Side-chain edits in a minibinder against an ArnR1-like winged helix-turn-helix protein

The target was an ArnR1-like winged helix-turn-helix domain-containing protein.

Target sequence: MLQLKEKLHLILKCISTDSMAKLKDMDRTLPLIEHLLFHGFIKELQDEYQEKKYEITDKGIKMLKNIEK

Starting minibinder: SQKEELSALADSVEDLHEQLAKADDNDEARIQEILSKLQSVHAEGEIKIAAAEGNPNASADLKEMIIHAPLDKELAEELIQDAQKILAAINN

Predicted starting complex, target first:
């Protein structure tokens, strides 16, 4: 079972690489995405013509680099 | 304000997460310093979250922060465990 920080890392990585299908079996995915949105690690692309998407922010990239050390 | 206190909790946990990630795992004094700060932030965070949860006049903004503060606390708990494991490895 993944720790909270490992789940946050995986979500950030999947958003940065557009690999969202890898998250389908993770528990608490939606609350953790909302948490990342709330604190500014990711942002929502509201003006897309297709499905809603997320984009990693500079803050999120910094967090990814720190975790991958 | 309680909003500012919960925002500071989130910022502190984020900052200490970064500090722990960057720290040399063999630098016992640095790891102990980070652990002490994590424990302090976690203890203060528990008090501030409980106070905010008990506030009958919480604004919409504060209510949203209360929803997210438990995850910030949980992250602090994991970082405390990580720091303790590093110290145990040094002192083994």
């Amino acid at each position: 079972m993944l720790q909270l920080k490992e789940k946050l890392h995986l979500i950030l990585k999947c958003i940065s690489t557009d690999s969202m299908a890898k998250l389908k079996d993770m528990d608490r995915t939606l609350p953790l995405i909302e948490h990342l949105l709330f604190h500014g690690f990711i942002k929502e692309l509201q003006d897309e013509y297709q499905e809603k998407k997320y984009e990693i922010t500079d803050k999120g990239i910094k967090m990814l680099k720190n975790i991958e050390k | 304000s309680q909003k500012e206190e919960l925002s500071a909790l989130a910022d502190s946990v984020e900052d200490l997460h970064e500090q722990l990630a960057k720290a040399d795992d063999n630098d016992e004094a640095r790891i102990q310093e980070i652990l002490s700060k994590l424990q302090s932030v976690h203890a203060e965070g528990e008090i501030k979250i409980a106070a905010a949860e008990g506030n009958p006049n919480a604004s919409a903004d504060l209510k949203e922060m209360i929803i997210h503060a438990p995850l910030d606390k949980e992250l602090a708990e994991e970082l405390i465990q990580d720091a303790q494991k590093i110290l145990a490895a040094i002192n083994n």

All structures were computed rather than measured, as were the effects, which came from comparing scores of predicted interfaces.

The first variant, Leu71Phe, was predicted to impair binding severely. In the starting design, Leu71 of the binder's third helix rested against target Leu4, Leu32 and His35, whereas with phenylalanine the complex could not be modelled reliably. The rigid ring was probably too bulky for this largely nonpolar site, and the starting design remained the incumbent.

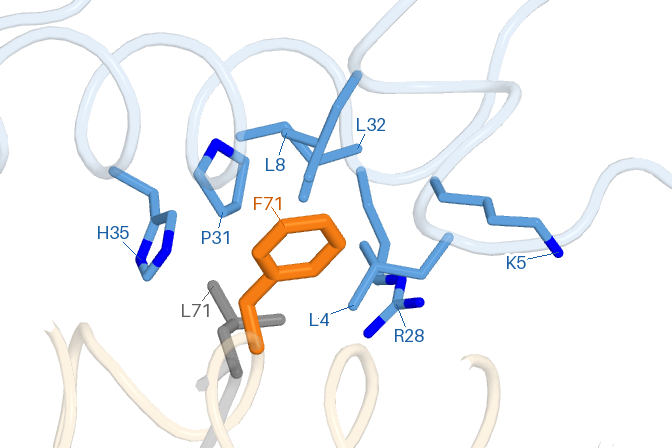
Leu71Phe overlaid on the starting pose, with the old side chain gray, the new one orange and target residues, including Leu4, Leu32 and His35, blue. Only one of the repeated predictions is pictured each time, with dashes for its possible hydrogen bonds; the text counts only contacts that most of the models share.

Predicted binding was much weaker for Glu14Thr/Glu18Ser/Leu71Ser. On the binder's first helix, Glu14 had touched target Phe41 and formed a salt bridge with Lys59, while Glu18 had paired with target Lys62 and touched Asn66. The variant, for which no dependable placement emerged, gave up both charges along with the nonpolar bulk at position 71, so no single loss could be blamed.

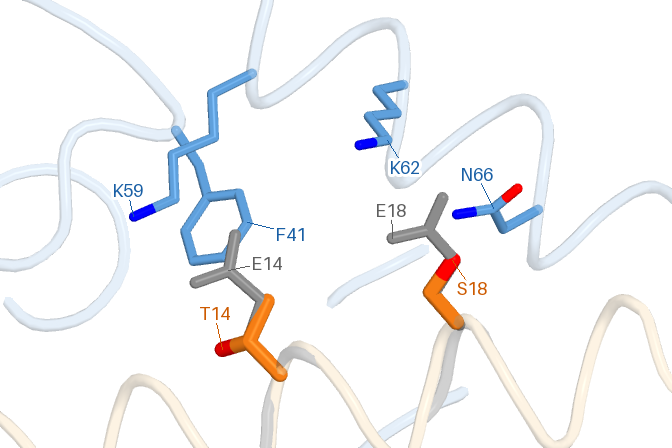
Glu14Thr and Glu18Ser overlaid on the starting pose, near target Phe41, Lys59, Lys62 and Asn66.

Glu14His/Asp72Glu/Glu78Leu was far inferior by the score, and its docking was uncertain. Besides removing the charge at position 14, it altered two polar residues of the third helix. Binder Asp72 had hydrogen-bonded to target His35 and His39, and binder Glu78 had lain against target Gln3 and Leu4 while bonding to the backbone of Leu4 and Lys5. Leucine cannot make such side-chain bonds, and a longer acid may have overshot the histidines.

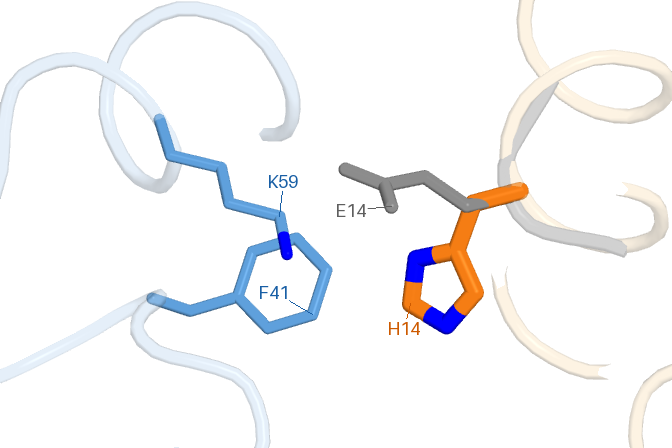
Glu14His overlaid on the starting pose, beside target Phe41 and Lys59.

Ala21Val/Ala23Leu/Glu78Asp was predicted to destabilize the complex. Binder Val21 still touched target Asn66, but the backbone hydrogen bonds from positions 21 and 23 to target Lys69 disappeared, leaving Leu23 without a consistent partner. Binder Asp78 kept the contact with target Gln3 and the bond to the Leu4 backbone, but lost the packing on Leu4 and the bond to Lys5. This suggested that aspartate was too short, although the other two edits may have shared the cost.

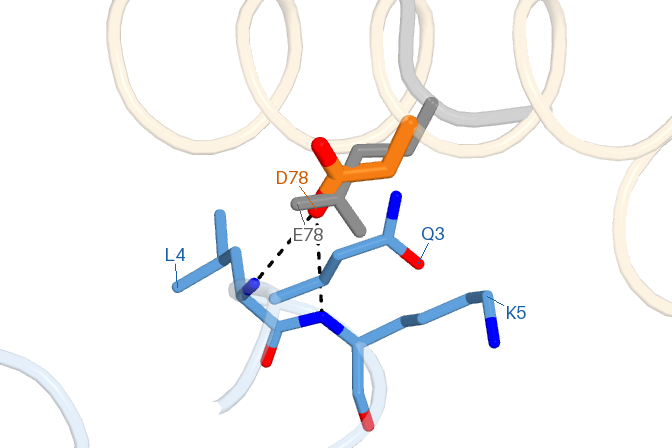
Glu78Asp beside target Gln3, Leu4 and Lys5.

Asp82Leu alone made predicted binding much weaker. Binder Asp82, late in the third helix, had formed a salt bridge with target Lys5, and with leucine there the model found no convincing arrangement of the chains. The charge pair probably helped to secure this end of the helix.

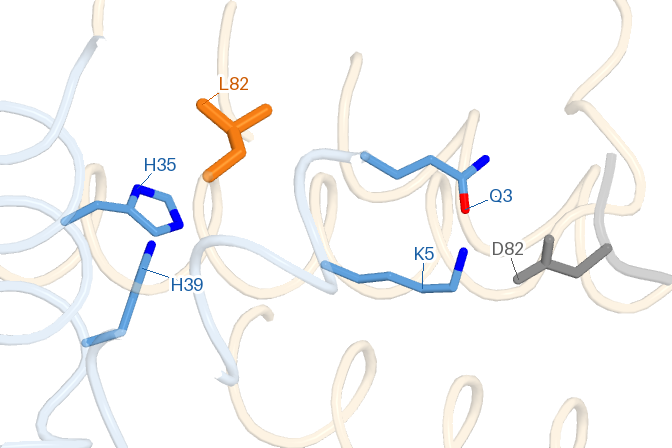
Asp82Leu overlaid on the starting pose, with target Gln3, Lys5, His35 and His39.

A large destabilization was predicted for Ala21Leu/Glu78Phe/Asp82Arg, which also lacked a trustworthy pose. It enlarged the small binder residue beside target Asn66, removed the carboxylate that had bonded to the target backbone, and put a positive charge where an acid had met target Lys5. Any of these could have been harmful.

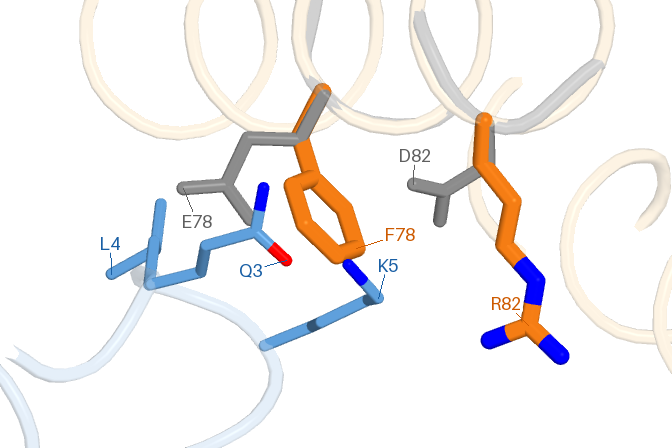
Glu78Phe and Asp82Arg overlaid on the starting pose, near target Gln3, Leu4 and Lys5.

Glu64Arg was expected to impair binding greatly. Glu64, on the binder's third helix, had lain against target Phe38, and the arginine variant could not be placed with confidence. The old contact did not explain so large an effect, since arginine can also pack on a ring, though a positive charge may have suited this lysine-rich target poorly.

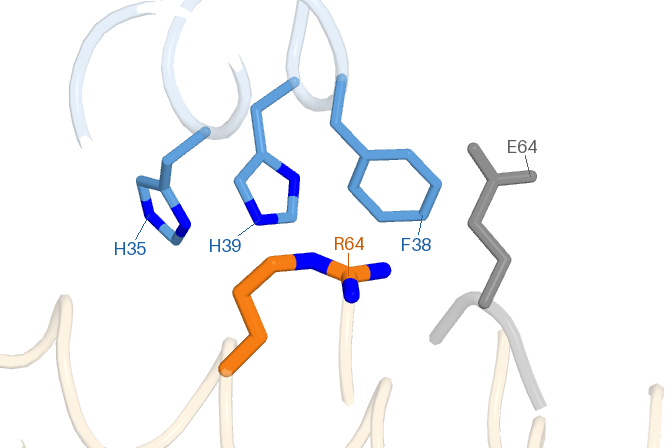
Glu64Arg overlaid on the starting pose, near target His35, Phe38 and His39.

By the score, Glu64Ile/Leu71Ile/Asp82Ile was much inferior, and its binding mode was unresolved. It placed β-branched residues, which suit helices less well than leucine or glutamate, at three contact positions of the third helix. It also removed the salt bridge to target Lys5, so the result could not show whether isoleucine alone would fit at position 71.

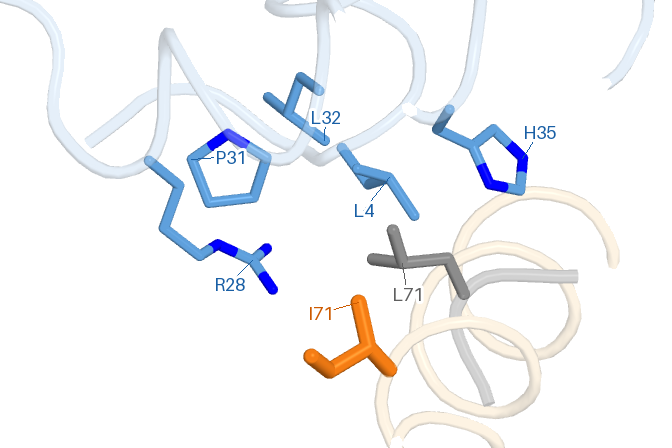
Leu71Ile overlaid on the starting pose, among target Leu4, Arg28, Pro31, Leu32 and His35.

With Glu18Thr, predicted binding was much stronger. Binder Thr18 kept the contact with target Asn66 but gave up the salt bridge to Lys62, and binder Lys22 replaced Ala21 in packing against Asn66. That salt bridge was evidently dispensable. A shorter side chain may have let the first helix settle more favorably, although the contacts did not fully account for the gain. This variant became the incumbent.

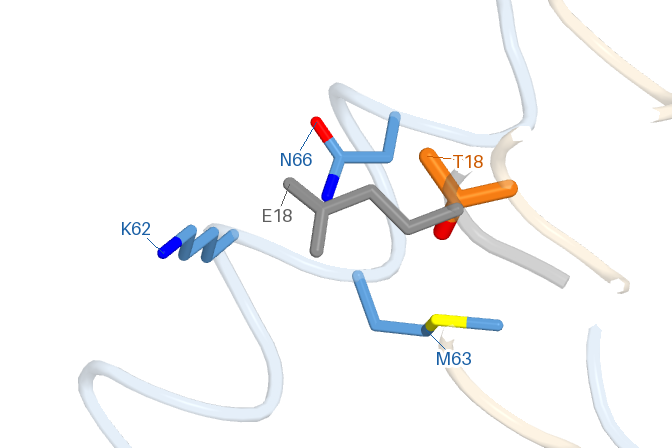
Glu18Thr beside target Lys62, Met63 and Asn66.

Thr18Asp/Leu20Ile/Ile34Leu was predicted to destabilize the complex markedly, and no reliable geometry was obtained. Of the three binder residues, only Thr18 had made a steady contact, with target Asn66. Leu20 and Ile34, in the first and second helices, may have supported the binder's own fold, but their effects could not be separated from that of the aspartate.

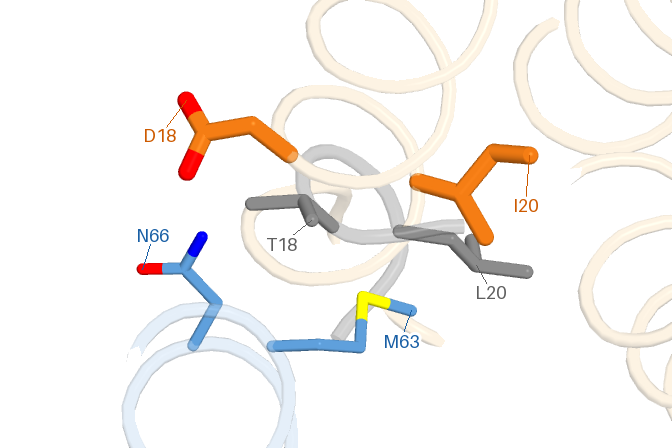
Thr18Asp and Leu20Ile overlaid on the incumbent's pose, near target Met63 and Asn66.

His68Asn gave far weaker predicted binding. From the middle of the binder's third helix, His68 had packed against target Glu34, His35 and Phe38. The smaller amide presumably could not cover this surface as the flat ring had, and the model no longer settled on a credible complex.

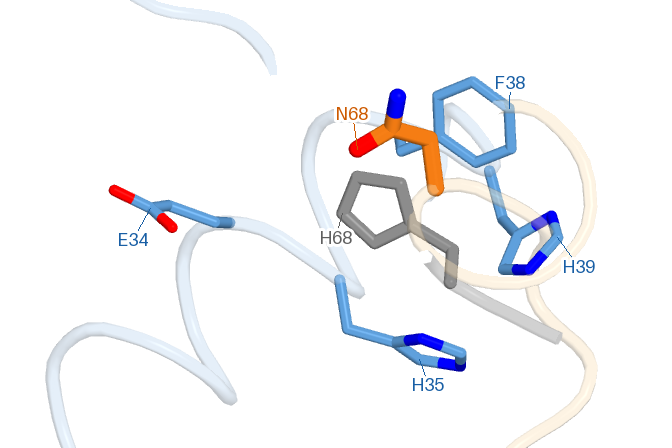
His68Asn overlaid on the incumbent's pose, among target Glu34, His35, Phe38 and His39.

Ser12Glu proved far inferior by the score and left the docking in doubt. Ser12, on the binder's first helix, had no persistent partner on the target, so the contacts offered no explanation.

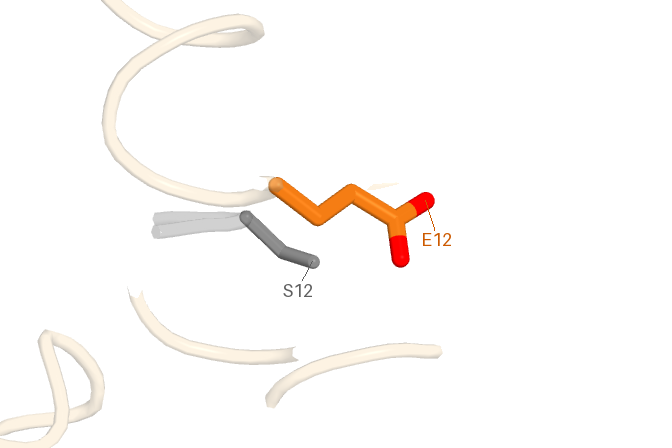
Ser12Glu overlaid on the incumbent's pose, with no target residue near enough to be drawn.

A severe impairment of binding was predicted for His17Ala. In the incumbent, His17 of the first helix lay against target Met63 and Ile67, whereas the alanine variant had no well-defined position on the target. A methyl group was probably too small to cover these nonpolar side chains.

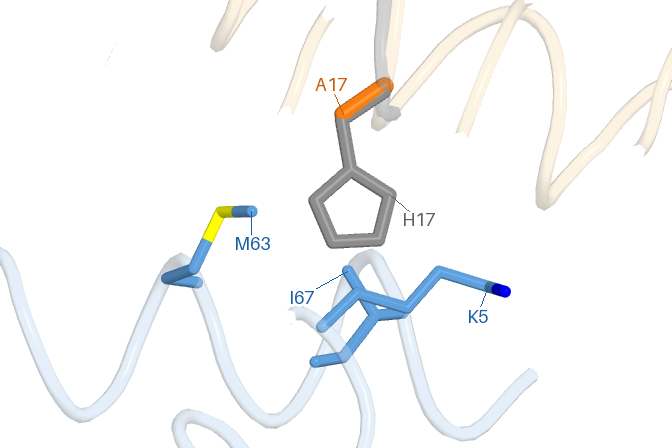
His17Ala overlaid on the incumbent's pose, with target Lys5, Met63 and Ile67.

For Leu79Val, predicted binding was much weaker. Leu79 of the third helix had only grazed target Lys5, and valine made no stable contact. The main losses lay on the binder's first helix, where Glu14 parted from target Lys59 and His17 from target Met63 and Ile67. Leu79 may therefore have helped to hold the binder's helices in alignment.

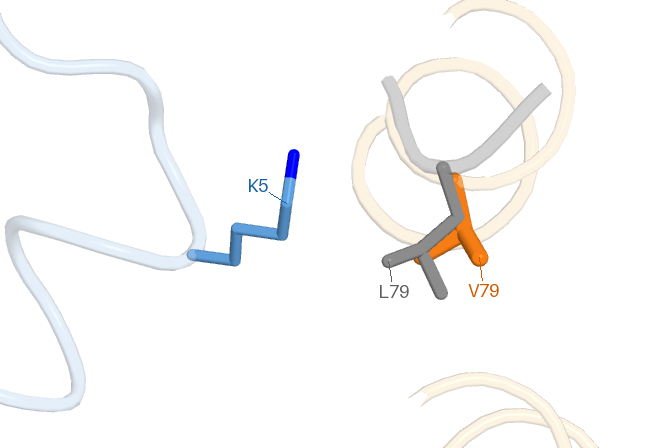
Leu79Val near target Lys5.

Glu14Tyr/Thr18Asp/Glu64Tyr was predicted to improve binding. Binder Tyr14 lost the salt bridge to target Lys59 but kept the contacts with Phe41 and Met63, added one with His39 and hydrogen-bonded to His35, as suits a ring tipped with a hydroxyl. Binder Asp18 lay against target Lys62 and Asn66, forming a salt bridge with the former and a hydrogen bond with the latter, while binder Tyr64 kept the contact with target Phe38. Nearby, binder His17 exchanged target Met63 for Asn66, and binder Ala21 met target Asn66 and Lys69 as binder Lys22 left Asn66. No edit could be credited alone, but the earlier loss with Asp18 now appeared to depend on the accompanying residues. This variant became the incumbent.

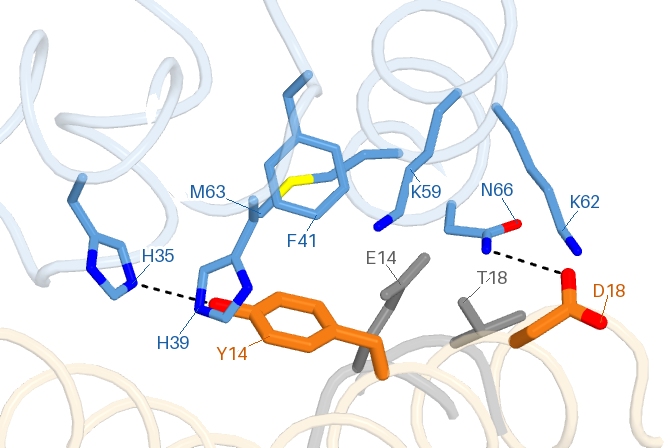
Glu14Tyr and Thr18Asp among target His35, His39, Phe41, Lys59, Lys62, Met63 and Asn66.

Ala10Lys/Glu74Trp/Asp82Glu was predicted to destabilize the complex greatly and yielded no secure pose. Binder Ala10 had only brushed target His39, whereas binder Glu74 had packed on target Leu4 and paired with Arg28. Tryptophan removed that charge, lysine added bulk and positive charge, and glutamate lengthened the partner of target Lys5, leaving the cause ambiguous.

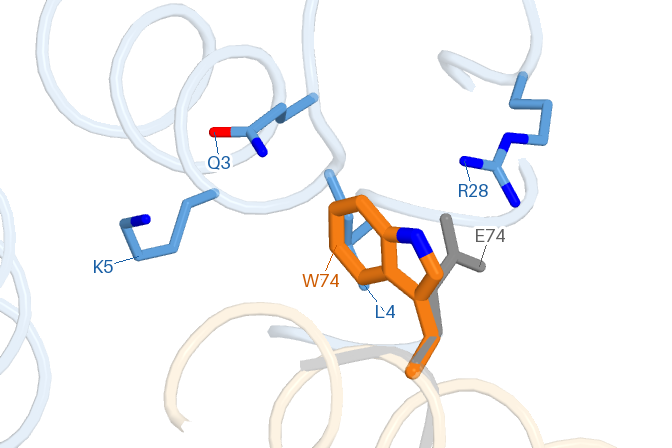
Glu74Trp overlaid on the incumbent's pose, near target Gln3, Leu4, Lys5 and Arg28.

The best design overall therefore differed from the start by Glu14Tyr/Glu18Asp/Glu64Tyr. Its interface was modelled with confidence, and its predicted binding was much stronger than that of the starting design.

Final minibinder: SQKEELSALADSVYDLHDQLAKADDNDEARIQEILSKLQSVHAEGEIKIAAAEGNPNASADLKYMIIHAPLDKELAEELIQDAQKILAAINN

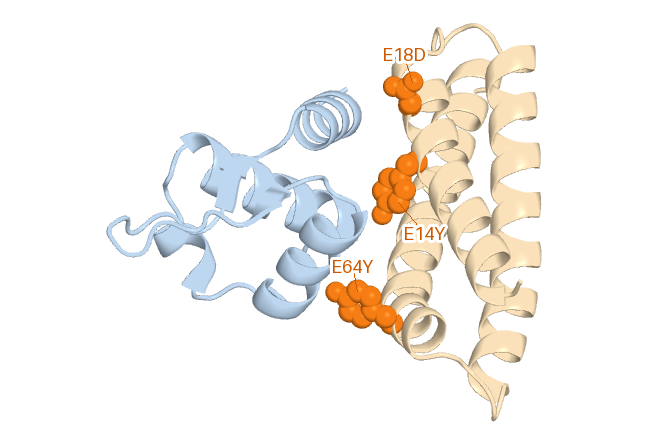
The final complex, with the target pale blue, the binder pale orange and the side chains that differ from the start as orange spheres.

Taken together, the predictions favored a nonpolar and aromatic center flanked by acids. On the binder's third helix, they favored leucine at 71 against target Leu4, Leu32 and His35, histidine at 68 against Glu34, His35 and Phe38, and tyrosine at 64 with methionine at 65 over Phe38. Among the binder's acids, Asp72 met target His35 and His39, Glu74 met Arg28, Glu78 met the backbone of Leu4 and Lys5, and Asp82 met Lys5, though only Asp82 was edited alone. On the first helix, they favored histidine at 17 against target Ile67, a short polar residue at 18 beside Asn66 and, in combination with the other final edits, tyrosine at 14 across target His35, His39, Phe41 and Met63. They argued against a bulky ring at binder position 71, smaller residues at 17, 68 or 79, arginine at 64 and loss of the acid at 82. Even positions with little or no target contact, such as binder Ser12 and Leu79, were not predicted to be free to vary.